# Fitting a nanobody to a YwqK family antitoxin

This site mixes charged and water-shy chemistry. The target, a YwqK family antitoxin from Nocardiopsaceae, presents strands bearing aromatic and aliphatic side chains beside clusters of glutamate and aspartate. A binder has to cover the nonpolar patches without leaving buried charges short of partners.

Target sequence: MRRIDAEDLDLLEETGAVLRGRGFTGRVVETEETGVTARTFVNGVASGPDIAWNSDGRVVSLGNLATGGLPVGPSHHWDAEGRLVFEYVNDVSGNHRLSLRWDTEGRLVSEERHRAQFGRFDPATGEQRPAPWL

Starting nanobody: QVQLVESGGALVQPGGSLRLSCAASGFPVEFYLMRWYRQAPGKEREWVAGMGRNDGKTSYEDSVKGRFTISRDDARNTVYLQMNSLKPEDTAVYYCNVKYYRDYWGQGTQVTVSS

The two are predicted to dock like this:
Amino acid sequence: MRRIDAEDLDLLEETGAVLRGRGFTGRVVETEETGVTARTFVNGVASGPDIAWNSDGRVVSLGNLATGGLPVGPSHHWDAEGRLVFEYVNDVSGNHRLSLRWDTEGRLVSEERHRAQFGRFDPATGEQRPAPWL
Amino acid sequence: QVQLVESGGALVQPGGSLRLSCAASGFPVEFYLMRWYRQAPGKEREWVAGMGRNDGKTSYEDSVKGRFTISRDDARNTVYLQMNSLKPEDTAVYYCNVKYYRDYWGQGTQVTVSS
């Protein structure tokens, strides 16, 4: 899979990446004020793994995007010491279904579960939309 | 649903202090880069401060360094901007921002520094 720095793209928008007039396919690395992110694109559209590191080079979040940049499935979050402290789960429509929080000793201290909320976001644009079964 | 709601903007005199709040929902603030921006009339929106993912490292625009402090309360899912030694040039609408998987913005809160 190709990797490119975000500054080397012709265009990088929230859900779009273009190189030499074509949709970029690969991993785009972006340097932030206090860390680094890598986001996956397929034919210029955000889709696949989404990873962030802090300024010390430790992984702090790992998640996945559905086509169009909508978070899907679990995302995992670590504290600065490398302990898993939070998990946030979205269904394929982008609805929050579960969050789990652990303390620094690995004990589960919070669990929030939700029934499905349907038809919330357009995966290509990120705009809220009616449920598809209505 | 990602939502950001700013509050705390007011009219204050030069040298005064003010604390802005950004209440967030739909994502946990502690794991994402949270930023404050401001926009004065007729000017482009400019970055003011940022707080890094989980490690709490902060960064500031030079003109506010030493006067402004970004912080967060993870239990309330809220980010703050403490503004001290306010100057007339700090007058702007202040916006909270997160880059979750796209940029999300609040509607802003007006800060006016005037004698």

Residues are numbered sequentially along each chain, without an antibody numbering scheme. All structures and effects on binding here are computed estimates, and none is measured. Every mutation is in the binder, and each candidate is built on and compared with the incumbent, the best design so far.

## L33T+S59H

Give me a call on L33T+S59H: keep, cut, or indifferent?

Prediction: Cut; binding worsens. In the starting design, CDR1's L33 rests against target E32, while CDR2's S59 only grazes target E33 and T34. Threonine shortens the first side chain and histidine enlarges the second. The candidate's placement is uncertain, so neither mutation can be singled out.

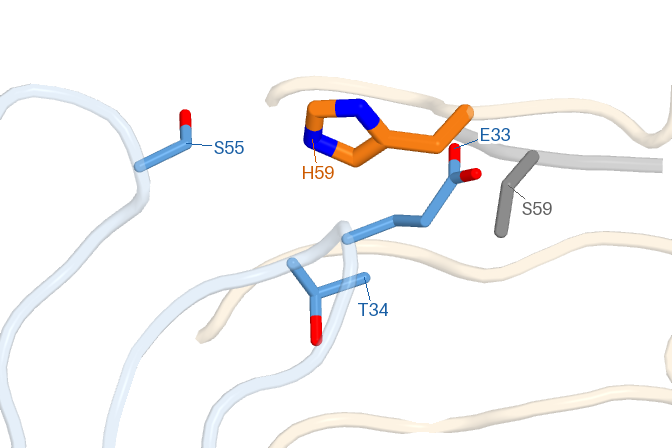
S59H beside target E33, T34 and S55, with the old side chain gray, the new one orange and target residues blue, as in all close-ups. Here and below, any dashes link polar atoms that lie close in one sampled model; a bond that most other predictions lack is treated as absent in the text.

## S59K+D103N

Could you advise me whether S59K+D103N weakens or strengthens the binder's grip?

Prediction: It strengthens it. Lysine reaches farther than serine and lies against target E33. In CDR3, N103 touches target E14 less than aspartate does, but removes a negative charge beside it. Binder K99 gains contact with target E32, while binder R102 loses its salt bridge to E14. Both mutations plausibly suit an acidic surface, and they enter the incumbent together.

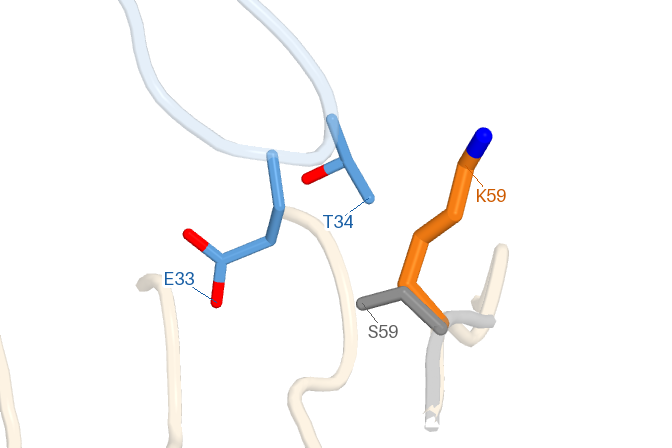
S59K beside target E33 and T34.

## L33A+R35S

I'm tempted to drop L33A+R35S. Would that mean missing a better binder?

Prediction: No, drop it; binding declines sharply. The incumbent's L33 covers target E32 and E33, and its R35, also in CDR1, forms a salt bridge with E33. Shrinking both probably strips these glutamates of cover and a countercharge, though no reliable structure emerges to confirm it.

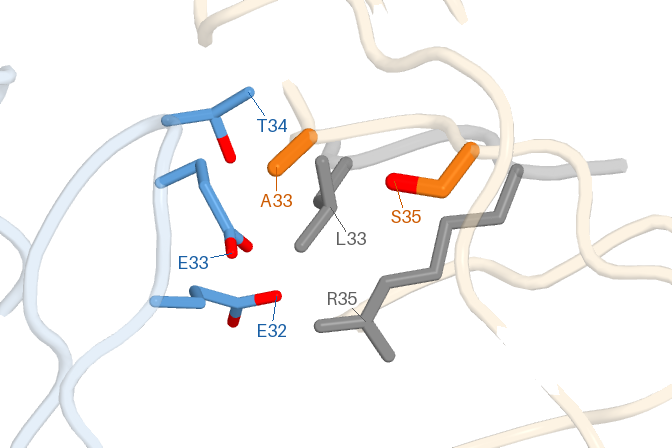
L33A+R35S beside target E32, E33 and T34.

## L33Y

Does L33Y compromise recognition of the target?

Prediction: Yes, recognition suffers. Tyrosine keeps leucine's contact with target E33 and adds a hydrogen bond to it. However, it gives up target E32, and binder K99 loses its close contact there too. Leucine's shape seems to fit this spot better, even against acidic residues.

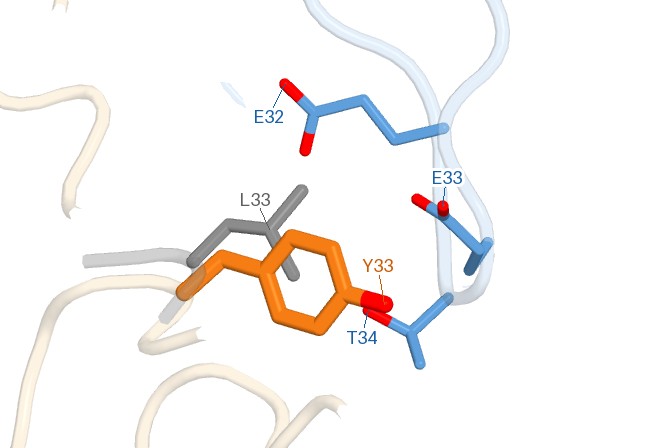
L33Y beside target E32, E33 and T34.

## Y32Q

Does Y32Q leave binding intact?

Prediction: Yes, essentially untouched. CDR1's Y32 leans against target H77, which glutamine only brushes. That ring contact appears to contribute little at this stage. With no gain, the incumbent keeps its tyrosine.

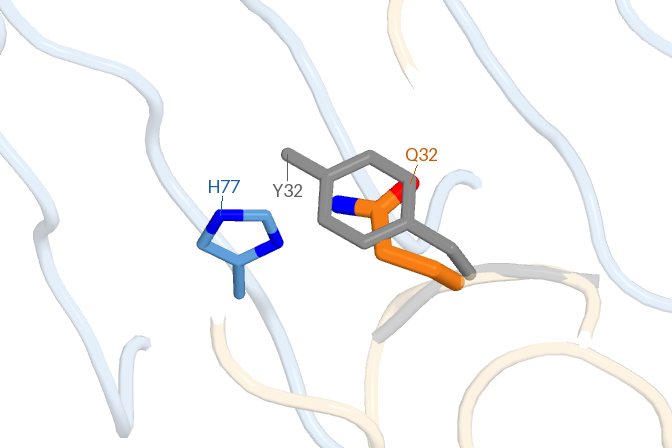
Y32Q beside target H77.

## P28K

What is your call on P28K: keep, cut, or indifferent?

Prediction: Keep; binding improves. CDR1's proline sits against target F86 and Y88. Lysine retains the F86 contact and forms a backbone hydrogen bond with Y88, while binder Y32 gains a hydrogen bond to target H77. Proline lacks a backbone NH and restricts the loop, so the benefit may come from the main chain more than the charge. K28 joins the incumbent.

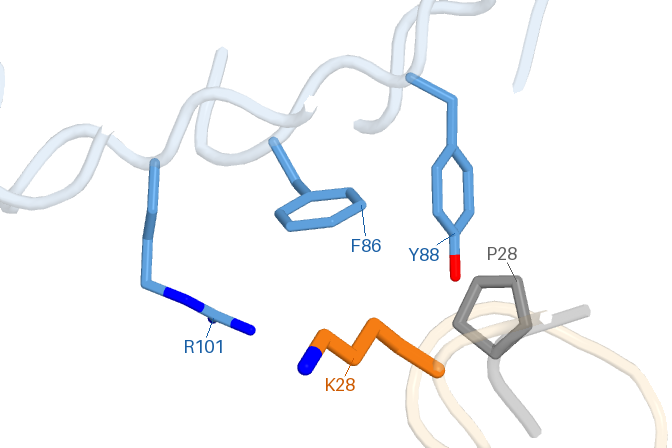
P28K beside target F86, Y88 and R101.

## R35Y+D55H

Would R35Y+D55H weaken or strengthen the grip?

Prediction: It weakens it greatly. Histidine removes the negative charge that CDR2's D55 holds near target D56, but tyrosine cannot replace R35's salt bridge to target E33. The lost bridge is a plausible cause, although the mutations come together and the resulting complex is too uncertain to read.

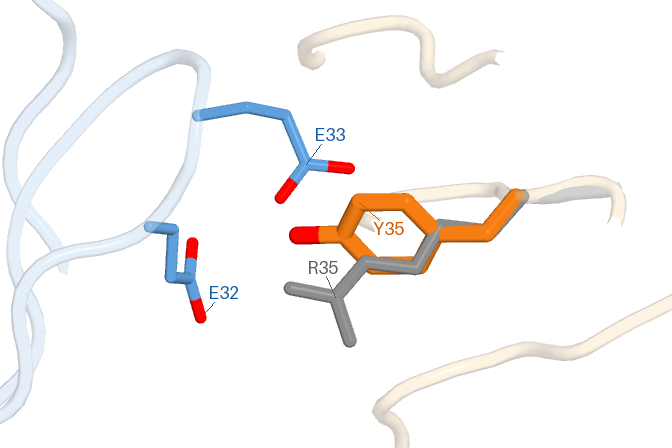
R35Y laid onto the incumbent's pose, beside target E32 and E33.

## N54L+K57G

If I drop N54L+K57G, do I miss a better binder?

Prediction: No; binding declines. In CDR2, binder N54 hydrogen-bonds to the backbone of target V60 and W78, whereas leucine simply rests against target D79 and V85. Glycine removes K57's hydrogen bond to target S55 and salt bridge to D56. Binder K28 and Y32 also lose their hydrogen bonds. The new nonpolar contact apparently cannot repay these combined polar losses.

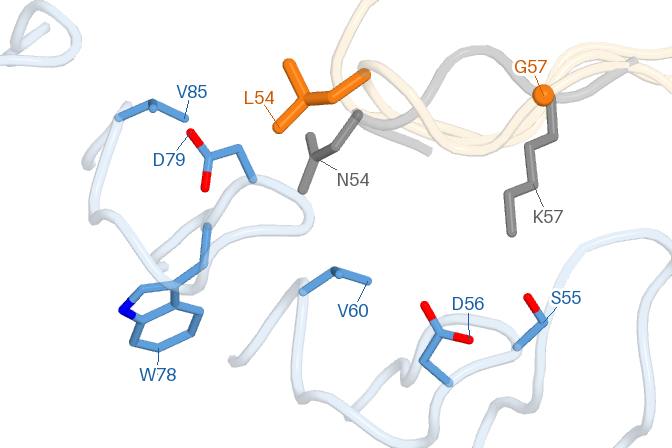
N54L+K57G beside target S55, D56, V60, W78, D79 and V85.

## D55T+Y100F

Is recognition compromised by D55T+Y100F?

Prediction: Yes, severely. Threonine removes a like charge near target D56, and phenylalanine takes only the hydroxyl from CDR3's Y100, which just skims target R39. The candidate has no dependable placement, and the incumbent's contacts do not explain so large a drop.

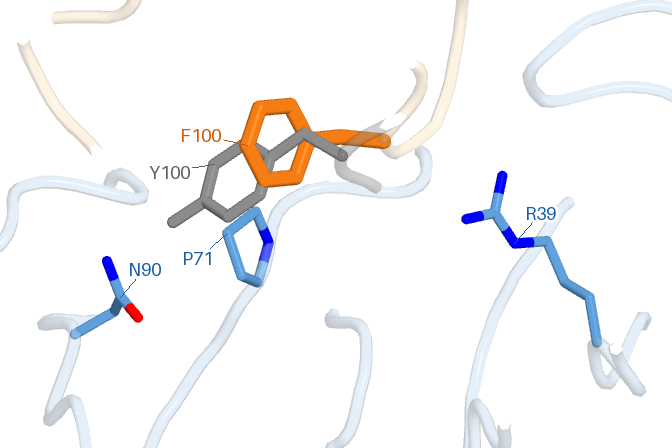
Y100F laid onto the incumbent's pose, beside target R39, P71 and N90.

## Y101L

Does binding stay intact with Y101L?

Prediction: No, it is badly impaired. CDR3's Y101 spreads across target D50, L65 and P71. Leucine preserves the backbone hydrogen bond to target R39, but trades that surface for G69. Binder K28 loses its bond to target Y88 and binder Y32 leaves H77, although binder D55 gains contacts with target N54 and A80. The broad ring probably helps seat the whole nanobody.

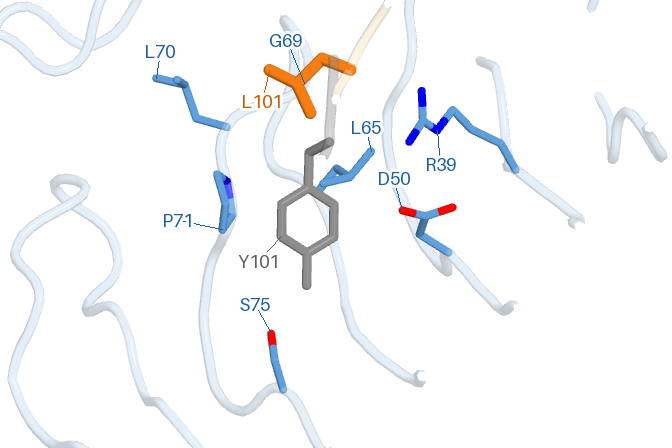
Y101L beside target R39, D50, L65, G69 and P71.

## G26Y

Give me a call on G26Y: keep, cut, or indifferent?

Prediction: Keep; binding improves. CDR1's glycine makes only glancing contact with target Y88. Tyrosine lies against target H96 and hydrogen-bonds to the backbone of G94 and H96, likely helping by extending the interface onto that loop. Binder Y101 also gains a hydrogen bond to target S75, while binder K99 loses close contact with E32. Y26 is carried forward.

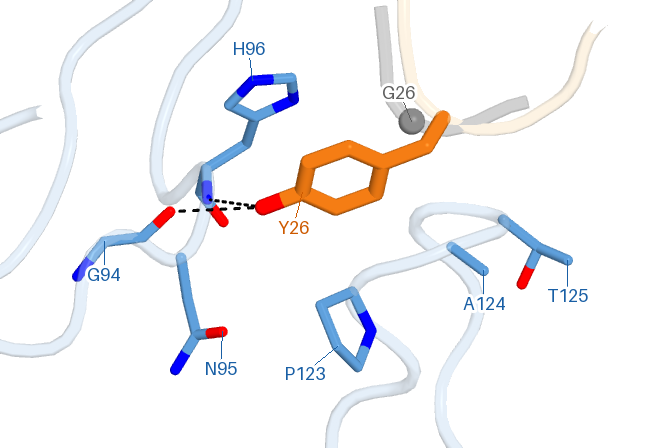
G26Y beside target G94, N95, H96 and P123.

## R53A+D55L

Could you tell me whether R53A+D55L weakens or strengthens the grip?

Prediction: It weakens it greatly. CDR2's R53 pairs its charge with target E32 and lays its long side chain against target A52 and V60. Alanine is too short for either job. Leucine replaces binder D55, which has little contact with target N54 and A80. Losing arginine is the likelier cause, but the mutations are not separated and the new arrangement is unresolved.

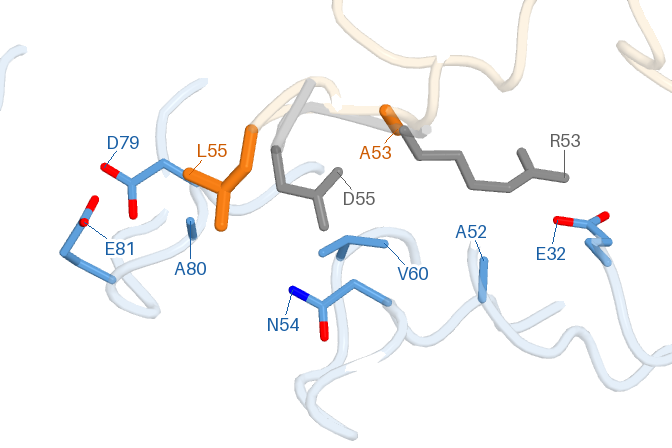
R53A+D55L laid onto the incumbent's pose, beside target E32, A52, N54, V60 and A80.

## F31W

I'm tempted to drop F31W. Would I be passing over a better binder?

Prediction: No, drop it; binding falls steeply. CDR1's F31 nestles among target H77, V85 and F86. Tryptophan keeps F86 and reaches Y88, but leaves H77 and V85, and binder Y101 loses its bond to target S75. The larger ring appears not to fit where phenylalanine sits.

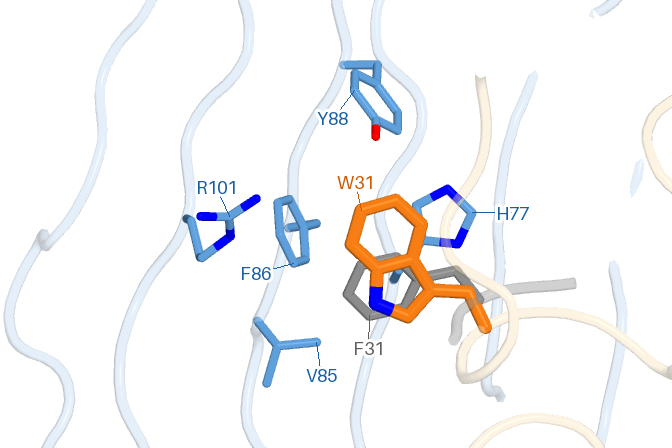
F31W beside target H77, V85, F86 and Y88.

## R35N

Does R35N compromise recognition?

Prediction: Yes, severely. Short, neutral asparagine loses arginine's salt bridge to target E33 and makes no lasting target contact. Binder L33 also leaves E33, framework W47 loses its hydrogen bond to it, and binder R53 loses its bridge to target E32. This lone mutation suggests that R35 organizes the surrounding network, consistent with both earlier candidates that replace it.

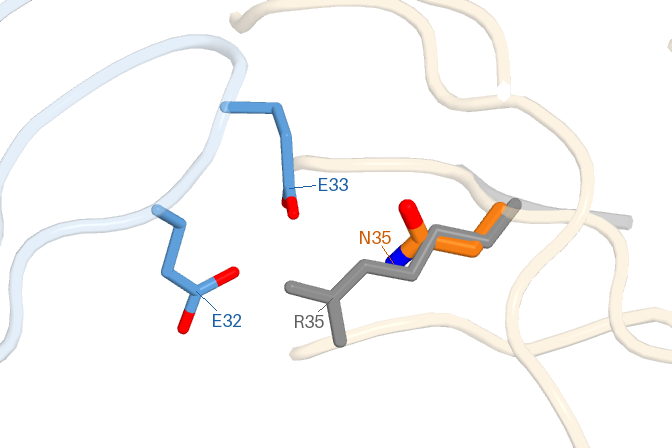
R35N beside target E32 and E33.

## Y26S+K59R

Does Y26S+K59R leave binding intact?

Prediction: No, it impairs binding. Serine gives up tyrosine's hold on target G94 and H96. Arginine keeps lysine's contact with target E33 and adds a hydrogen bond to its backbone, while binder Y101 and R102 shed contacts. Given the gain from G26Y, losing the ring probably matters, but K59R's own effect remains unknown.

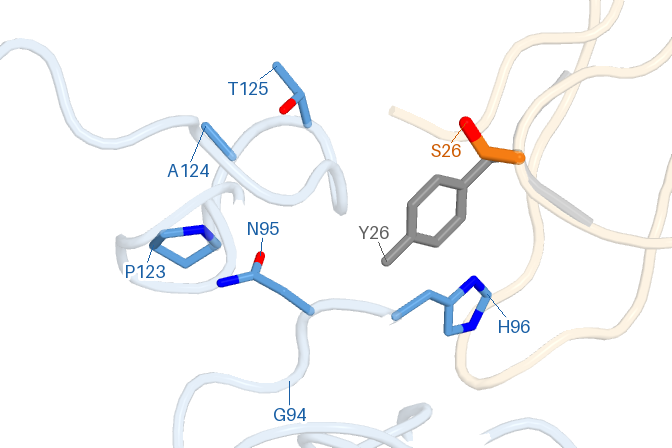
Y26S beside target G94, N95, H96 and P123.

## F27I+N54S

Your call on F27I+N54S: keep, cut, or indifferent?

Prediction: Keep; binding improves. CDR1's position 27 stays marginal to target Y88 with either side chain. Serine preserves asparagine's hydrogen bond to the target W78 backbone and contact with D79, and adds contact with V60. Binder Y26 exchanges its bond to target G94 for one to Y88. A smaller polar residue may fit position 54 more snugly, but the credit cannot be divided. Both mutations enter the incumbent.

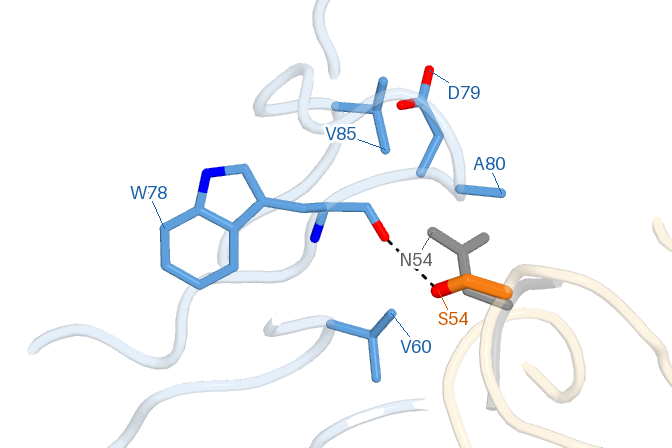
N54S beside target V60, W78 and D79.

## K28V+R53M

Does K28V+R53M weaken or strengthen the binder's grip?

Prediction: It weakens it greatly. Valine retains lysine's contact with target F86 and backbone bond to Y88. Methionine retains arginine's contacts with target A52 and V60, but not the salt bridge to E32, which binder R35 picks up. Binder Y26 also loses contacts with target H96, and binder K59 leaves E33. The missing charge at 53 is a reasonable suspect, though valine may contribute.

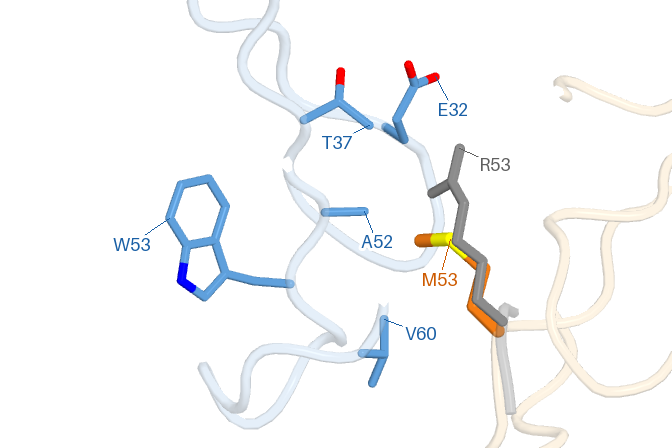
R53M beside target E32, A52 and V60.

## The design with G26Y+F27I+P28K+N54S+S59K+D103N

The best design overall is the incumbent left by F27I+N54S. It is predicted to bind far better than the starting nanobody, and its modelled interface is confident.

Final sequence: QVQLVESGGALVQPGGSLRLSCAASYIKVEFYLMRWYRQAPGKEREWVAGMGRSDGKTKYEDSVKGRFTISRDDARNTVYLQMNSLKPEDTAVYYCNVKYYRNYWGQGTQVTVSS

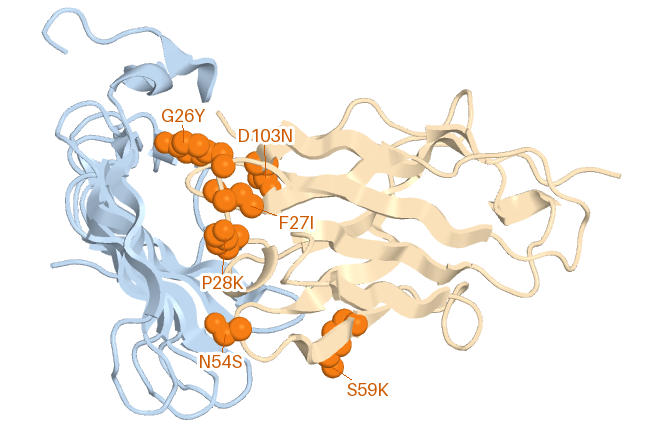
The final complex, with the target pale blue, the binder pale orange and side chains that differ from the start as orange spheres.

## What this target wants from a binder

The predictions favor long, positive side chains around the target's acidic E30, E32 and E33. Binder R35 has the clearest support, with R53, K59 and K99 alongside, and L33 and W47 covering the glutamates. Binder K57 pairs with target D56, and neutral N103 hydrogen-bonds to target E14.

They also favor well-fitted rings: binder F31 among target H77, V85 and F86, binder Y101 over target L65 and P71, and binder Y26 against target H96. Position 28 seems to want a backbone able to bond with target Y88, and position 54 a small polar residue bonding to the target W78 backbone.

The changes to avoid, on these predictions, are removing arginine at 35 and probably 53, enlarging F31, trading Y101 for leucine, and replacing L33 with tyrosine. Every candidate that changes binder D55 is also predicted to fare much worse despite removing a like charge, though always with a second mutation. An extra hydrogen bond or a relieved repulsion is no guarantee of better predicted binding when neighbouring contacts are lost.